Researcher: The target is the UPF0102 protein HUU40_21825, from a candidate division KSB1 bacterium: MSQTTNKLGSWGEQRAAEHLEKLGYTIIARNFRHGHGEIDLVADDNGTLVFVEVKTQSSEAMGEAFNWVTRRKQRQIGRVALAYLTANQIENRDCRFDVIAVAHREDEVEIKHIPNAFWL

The starting design is a minibinder of 93 residues: SEEERYEARMALLMFLLEDAVAENNVKIIRIVVEHMRRAVRGPEDMDEAVESASEVIAKLNKESREELIKFLEREAKKSEFFRKLLKLVKKNS

Where do they meet?

Modeller: The binder's first two helices cover a target helix at R75 to T86, the stretch from E91 to C95, and the C-terminal F118, W119 and L120. All structures and outcomes here are computed, with nothing measured. Each step mutates the baseline, meaning the best design so far.

Researcher: Binder E34 rests against target N92. Is predicted binding diminished in the E34Y variant?

Modeller: No, it is enhanced, and Y34 joins the baseline. The tyrosine touches target E91 as well as N92. Its ring probably covers more of this loop, and removing a negative charge near E91 may also help.

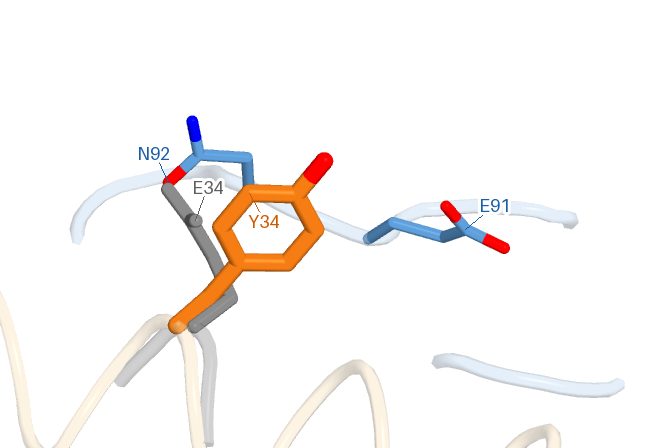
Binder mutation E34Y, with the old side chain in gray, the new one in orange, and target E91 and N92 in blue. The close-ups each come from a single predicted structure, whose polar contacts are dashed; the text goes by what most predictions agree on, which may be fewer bonds.

Researcher: Binder R9 lies against target W119 and L120 and hydrogen-bonds to the L120 backbone. Is the binder improved by R9L?

Modeller: It appears not; predicted binding worsens greatly. Leucine touches both residues but cannot form the hydrogen bond, a likely cause. Although binder H35 gains contact with target W119, binder L12 loses target F118, and binder I31 and Y34 lose target E91.

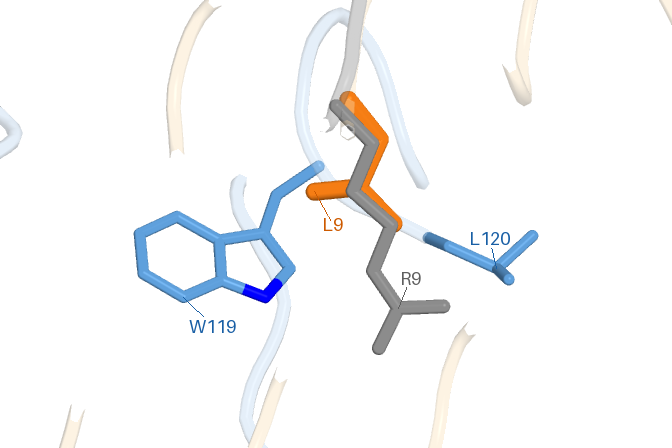
Binder mutation R9L beside target W119 and L120.

Researcher: Binder D19 forms a salt bridge with target R79. Say whether D19T hurts or helps binding.

Modeller: It hurts badly in the prediction. Threonine makes no lasting contact with the target, and binder L12 loses target F118. A neutral side chain cannot replace the charge pair, which probably secures this part of the first helix.

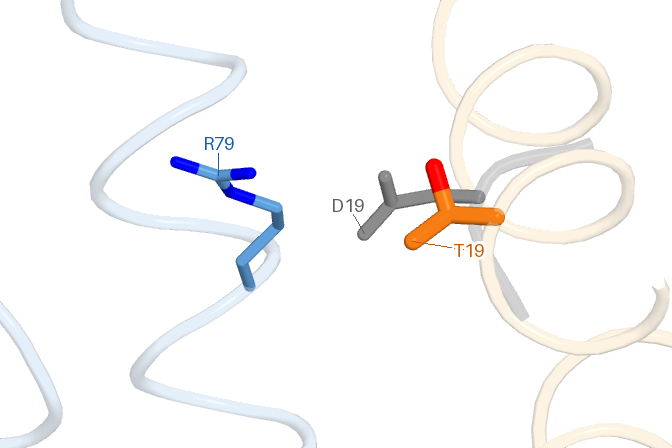
Binder mutation D19T with target R79.

Researcher: R9W replaces the binder arginine that meets target W119 and L120. Would one anticipate this variant to bind less well than the baseline?

Modeller: Yes, far weaker binding is anticipated. The prediction settles on no reliable placement, so there are no new contacts to interpret. Perhaps the bulky, rigid ring cannot fit where the flexible arginine does.

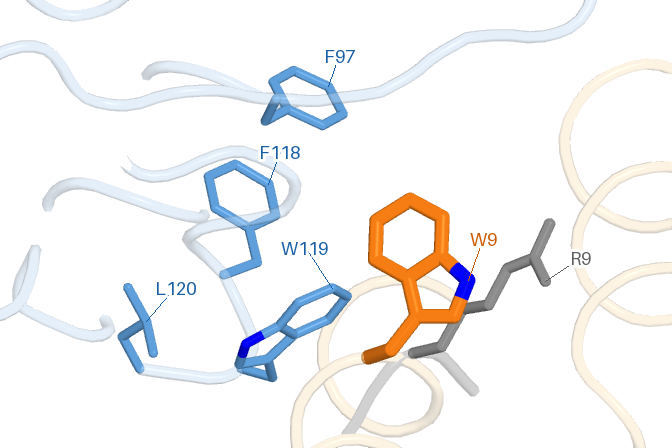
Binder mutation R9W with target F97, F118, W119 and L120.

Researcher: Binder L13, in the first helix, touches target L120. If L13M goes in, is the complex more or less stable?

Modeller: Less stable, as modelled. Methionine still reaches L120, but binder L12 loses target F118. The branched leucine may hold the packing around the target's tail better than a more flexible chain.

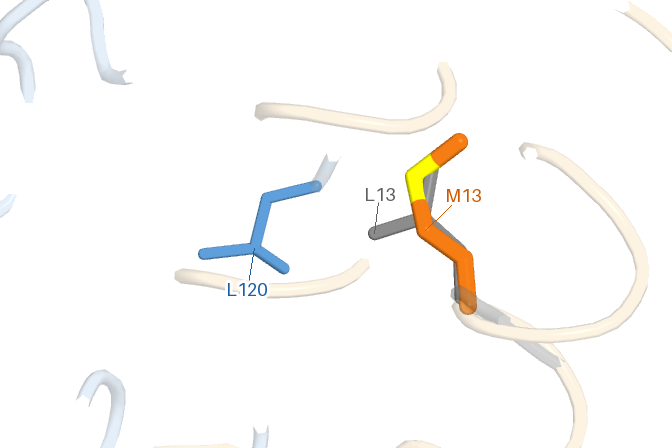
Binder mutation L13M next to target L120.

Researcher: R9K keeps the positive charge where the binder meets target W119 and L120. What consequence does it have for binding?

Modeller: Predicted binding becomes weaker, though the drop is smaller than with leucine or tryptophan. Lysine keeps W119 but loses both the packing and the hydrogen bond with L120, and binder L12 loses target F118. Charge seems to do part of the job, with arginine's reach and guanidinium group needed for the rest.

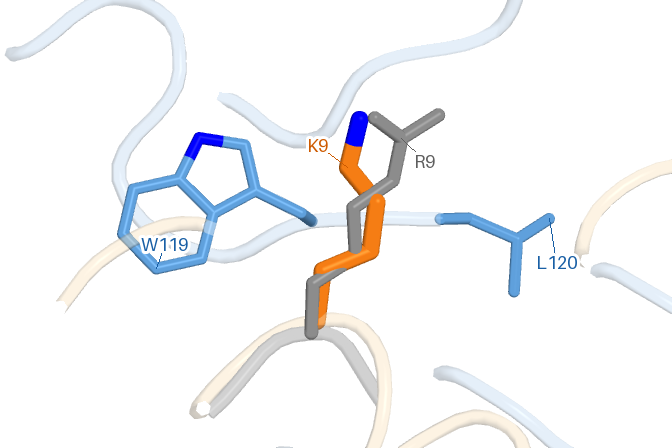
Binder mutation R9K with target W119 and L120.

Researcher: In the second helix, binder I31 sits among target L82, L85, T86 and E91. Is predicted binding diminished in the I31M variant?

Modeller: Yes, greatly. Methionine keeps L85 and E91 and reaches target I90, but leaves L82 and T86, while binder Y34 loses target N92. Both side chains are hydrophobic, so isoleucine's compact, branched shape probably matters.

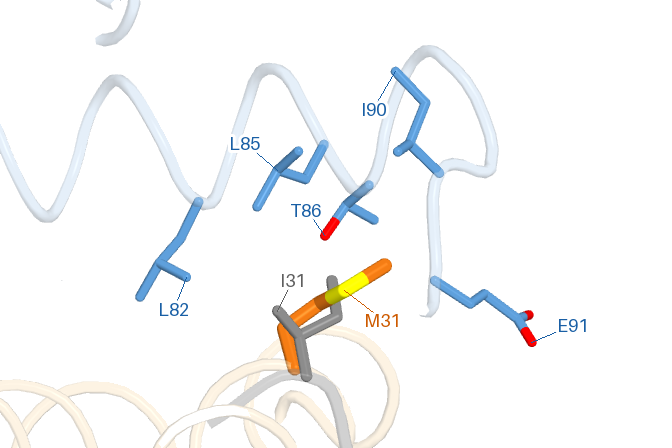
Binder mutation I31M among target L82, L85, T86, I90 and E91.

Researcher: Binder I28, a turn away, leans on target L82. Is the binder improved by I28L?

Modeller: It appears not; computed binding worsens. Leucine touches L82 just as isoleucine does, so the contacts do not explain the loss.

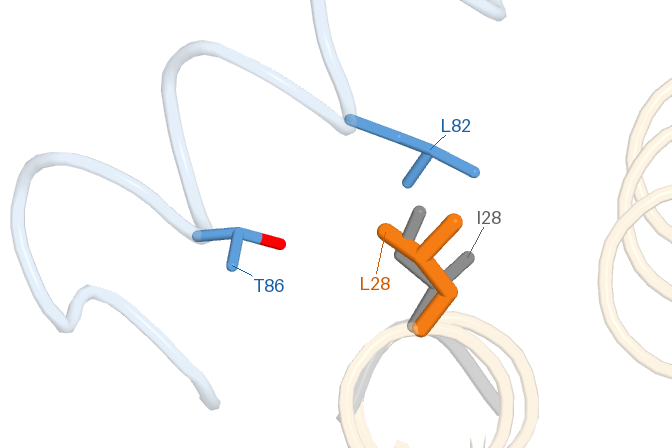
Binder mutation I28L near target L82 and T86.

Researcher: I31T keeps a branched side chain where the binder meets target L82, L85, T86 and E91. Say whether it hurts or helps.

Modeller: It hurts predicted binding severely. Threonine keeps L82 and L85 and hydrogen-bonds to T86, but loses E91. Binder H35 gains target L85, while binder Y34 loses target N92. The new hydrogen bond apparently cannot make up for the smaller nonpolar surface.

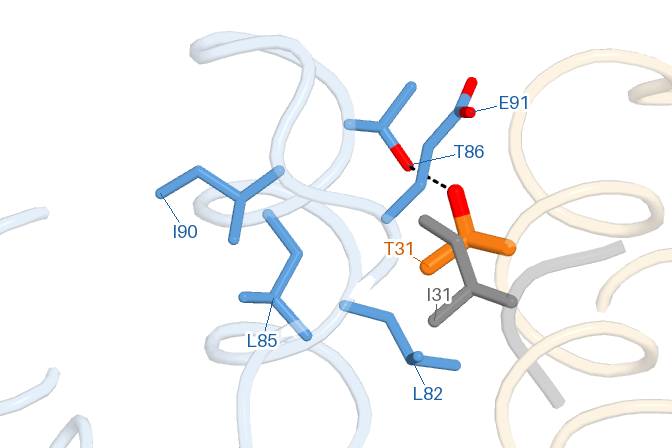
Binder mutation I31T with target L82, L85, T86, I90 and E91.

Researcher: I28Y replaces the binder isoleucine that touches target L82. Would one anticipate weaker binding than the baseline's?

Modeller: No, comparable binding is anticipated, and the baseline stays as it is. Tyrosine touches target L82, A83 and T86 and hydrogen-bonds to the target's H34. The added contacts bring no clear gain, perhaps because accommodating the ring has its own cost.

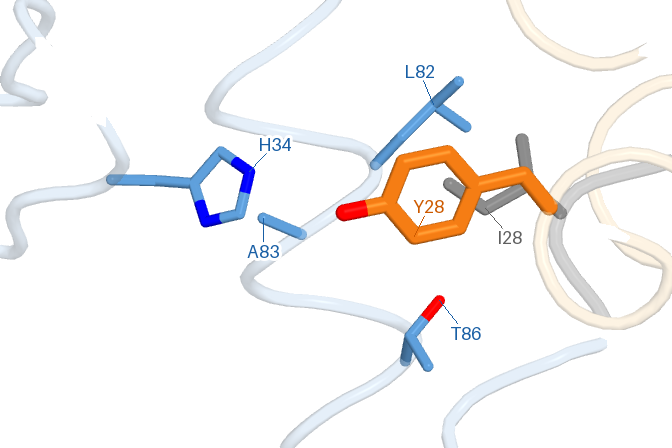
Binder mutation I28Y with target H34, L82, A83 and T86.

Researcher: Binder R30 makes a salt bridge with target E91. With R30G, is the complex more or less stable?

Modeller: It is predicted to be less stable. The bridge disappears, binder I31 also loses E91, and binder R38 loses a hydrogen bond to target N92. The arginine likely steadies the binder against this loop, and glycine may loosen the second helix too.

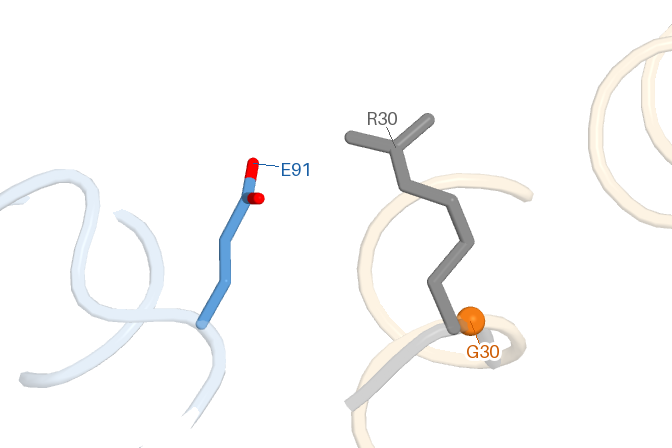
Binder mutation R30G beside target E91.

Researcher: I28A shortens the binder side chain at 28, which rests on target L82. What consequence does this step have for binding?

Modeller: Predicted binding becomes stronger, so the baseline now carries E34Y+I28A. Alanine still touches L82, and the contacts alone do not explain the gain. Alanine favors helices, and its small size may let this one settle against the target more easily than isoleucine, leucine or tyrosine allows.

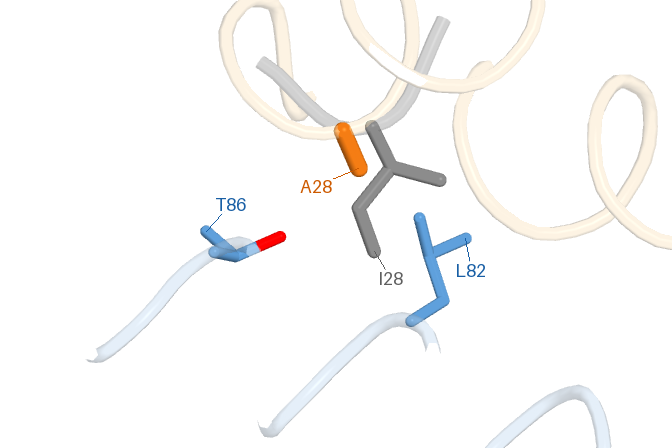
Binder mutation I28A near target L82 and T86.

Researcher: Binder R37, further along the second helix, only grazes target N92. Is predicted binding diminished in the R37M variant?

Modeller: No, it is about the same, and the baseline keeps R37. Methionine has no persistent target contact. Binder Y34 gains a hydrogen bond to the N92 backbone but loses target E91, and binder R38 loses a hydrogen bond to N92. The position seems peripheral, and these shifts may offset each other.

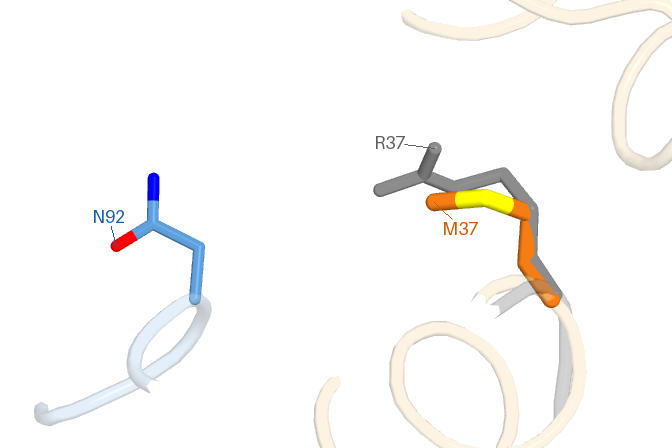
Binder mutation R37M with target N92.

Researcher: I31E puts a charge in place of the binder isoleucine that contacts target L82, L85, T86 and E91. Is the binder improved?

Modeller: It appears not; modelled binding is much worse. Glutamate touches L82 and E91 and hydrogen-bonds to the backbone of target N92, but loses L85 and T86. A carboxylate is probably costly on a hydrophobic patch, especially beside the acidic E91.

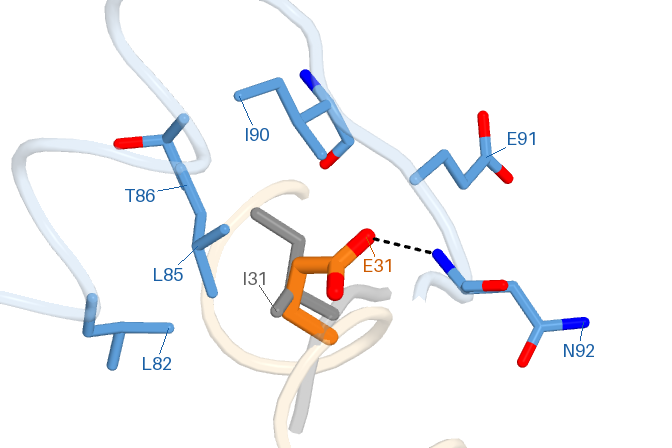
Binder mutation I31E among target L82, L85, T86, I90, E91 and N92.

Researcher: Binder H35, in the second helix, sits against target C95 and L120. Say whether H35E hurts or helps.

Modeller: It is predicted to hurt. Glutamate only brushes target R93, C95 and L120. The histidine ring probably fills this rather nonpolar spot better than a flexible, charged chain.

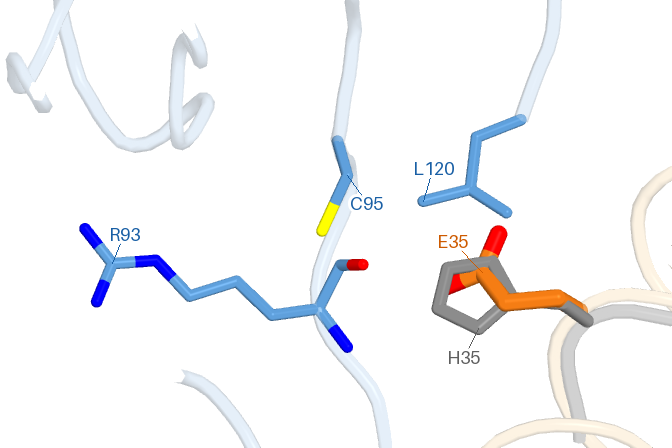
Binder mutation H35E with target R93, C95 and L120.

Researcher: I31S puts a small polar residue where binder I31 meets target L82, L85, T86 and E91. Would one anticipate it to bind less well than the baseline?

Modeller: Yes, much weaker binding is anticipated. Serine makes only glancing contact with target L82, L85, I90 and E91, and probably leaves the patch underfilled.

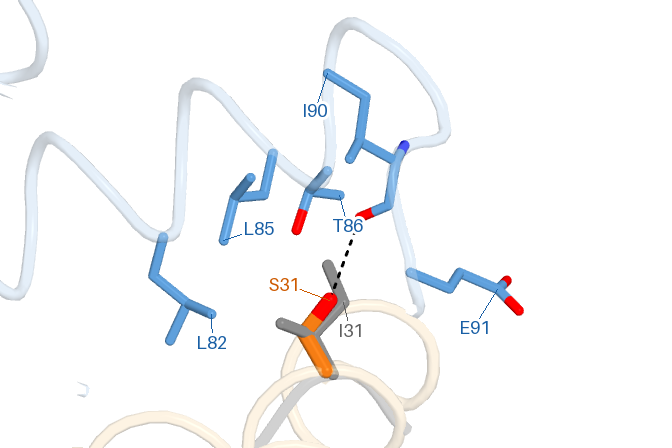
Binder mutation I31S with target L82, L85, T86, I90 and E91.

Researcher: Which design is best overall?

Modeller: E34Y+I28A, which has a confidently modelled interface and is predicted to bind far better than the start: SEEERYEARMALLMFLLEDAVAENNVKAIRIVVYHMRRAVRGPEDMDEAVESASEVIAKLNKESREELIKFLEREAKKSEFFRKLLKLVKKNS

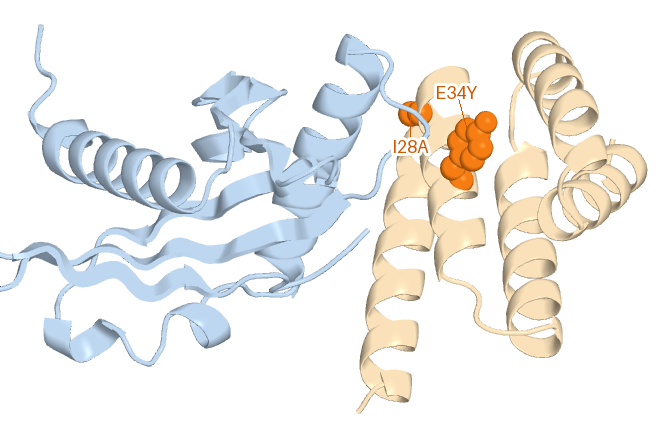
The whole final complex, with the target in pale blue, the binder in pale orange, and the side chains changed by E34Y+I28A as orange spheres.

Researcher: What does this target want from a binder?

Modeller: The predictions favor closely fitted hydrophobic packing flanked by specific polar contacts. On the binder's first helix, that means arginine at 9 for target W119 and the L120 backbone, leucine at 13 against L120, and aspartate at 19 for target R79.

On the second helix, they favor isoleucine at 31 against target L82, L85 and T86, with a small alanine nearby at 28. Arginine at 30 and tyrosine at 34 suit the loop around target E91, and histidine at 35 suits target C95 and L120. Binder L12, F15, L16 and V32 add packing, and binder R38 bonds to target N92 and D94, though no step tests them. Binder position 37 tolerates methionine.

The predictions argue most strongly against removing the charged side chains at 9 and 19, or making 31 polar, charged or unbranched. They also disfavor conservative swaps such as R9K, L13M and I28L, along with glycine at 30 and glutamate at 35. An added hydrogen bond is not expected to help when it costs well-fitted hydrophobic packing.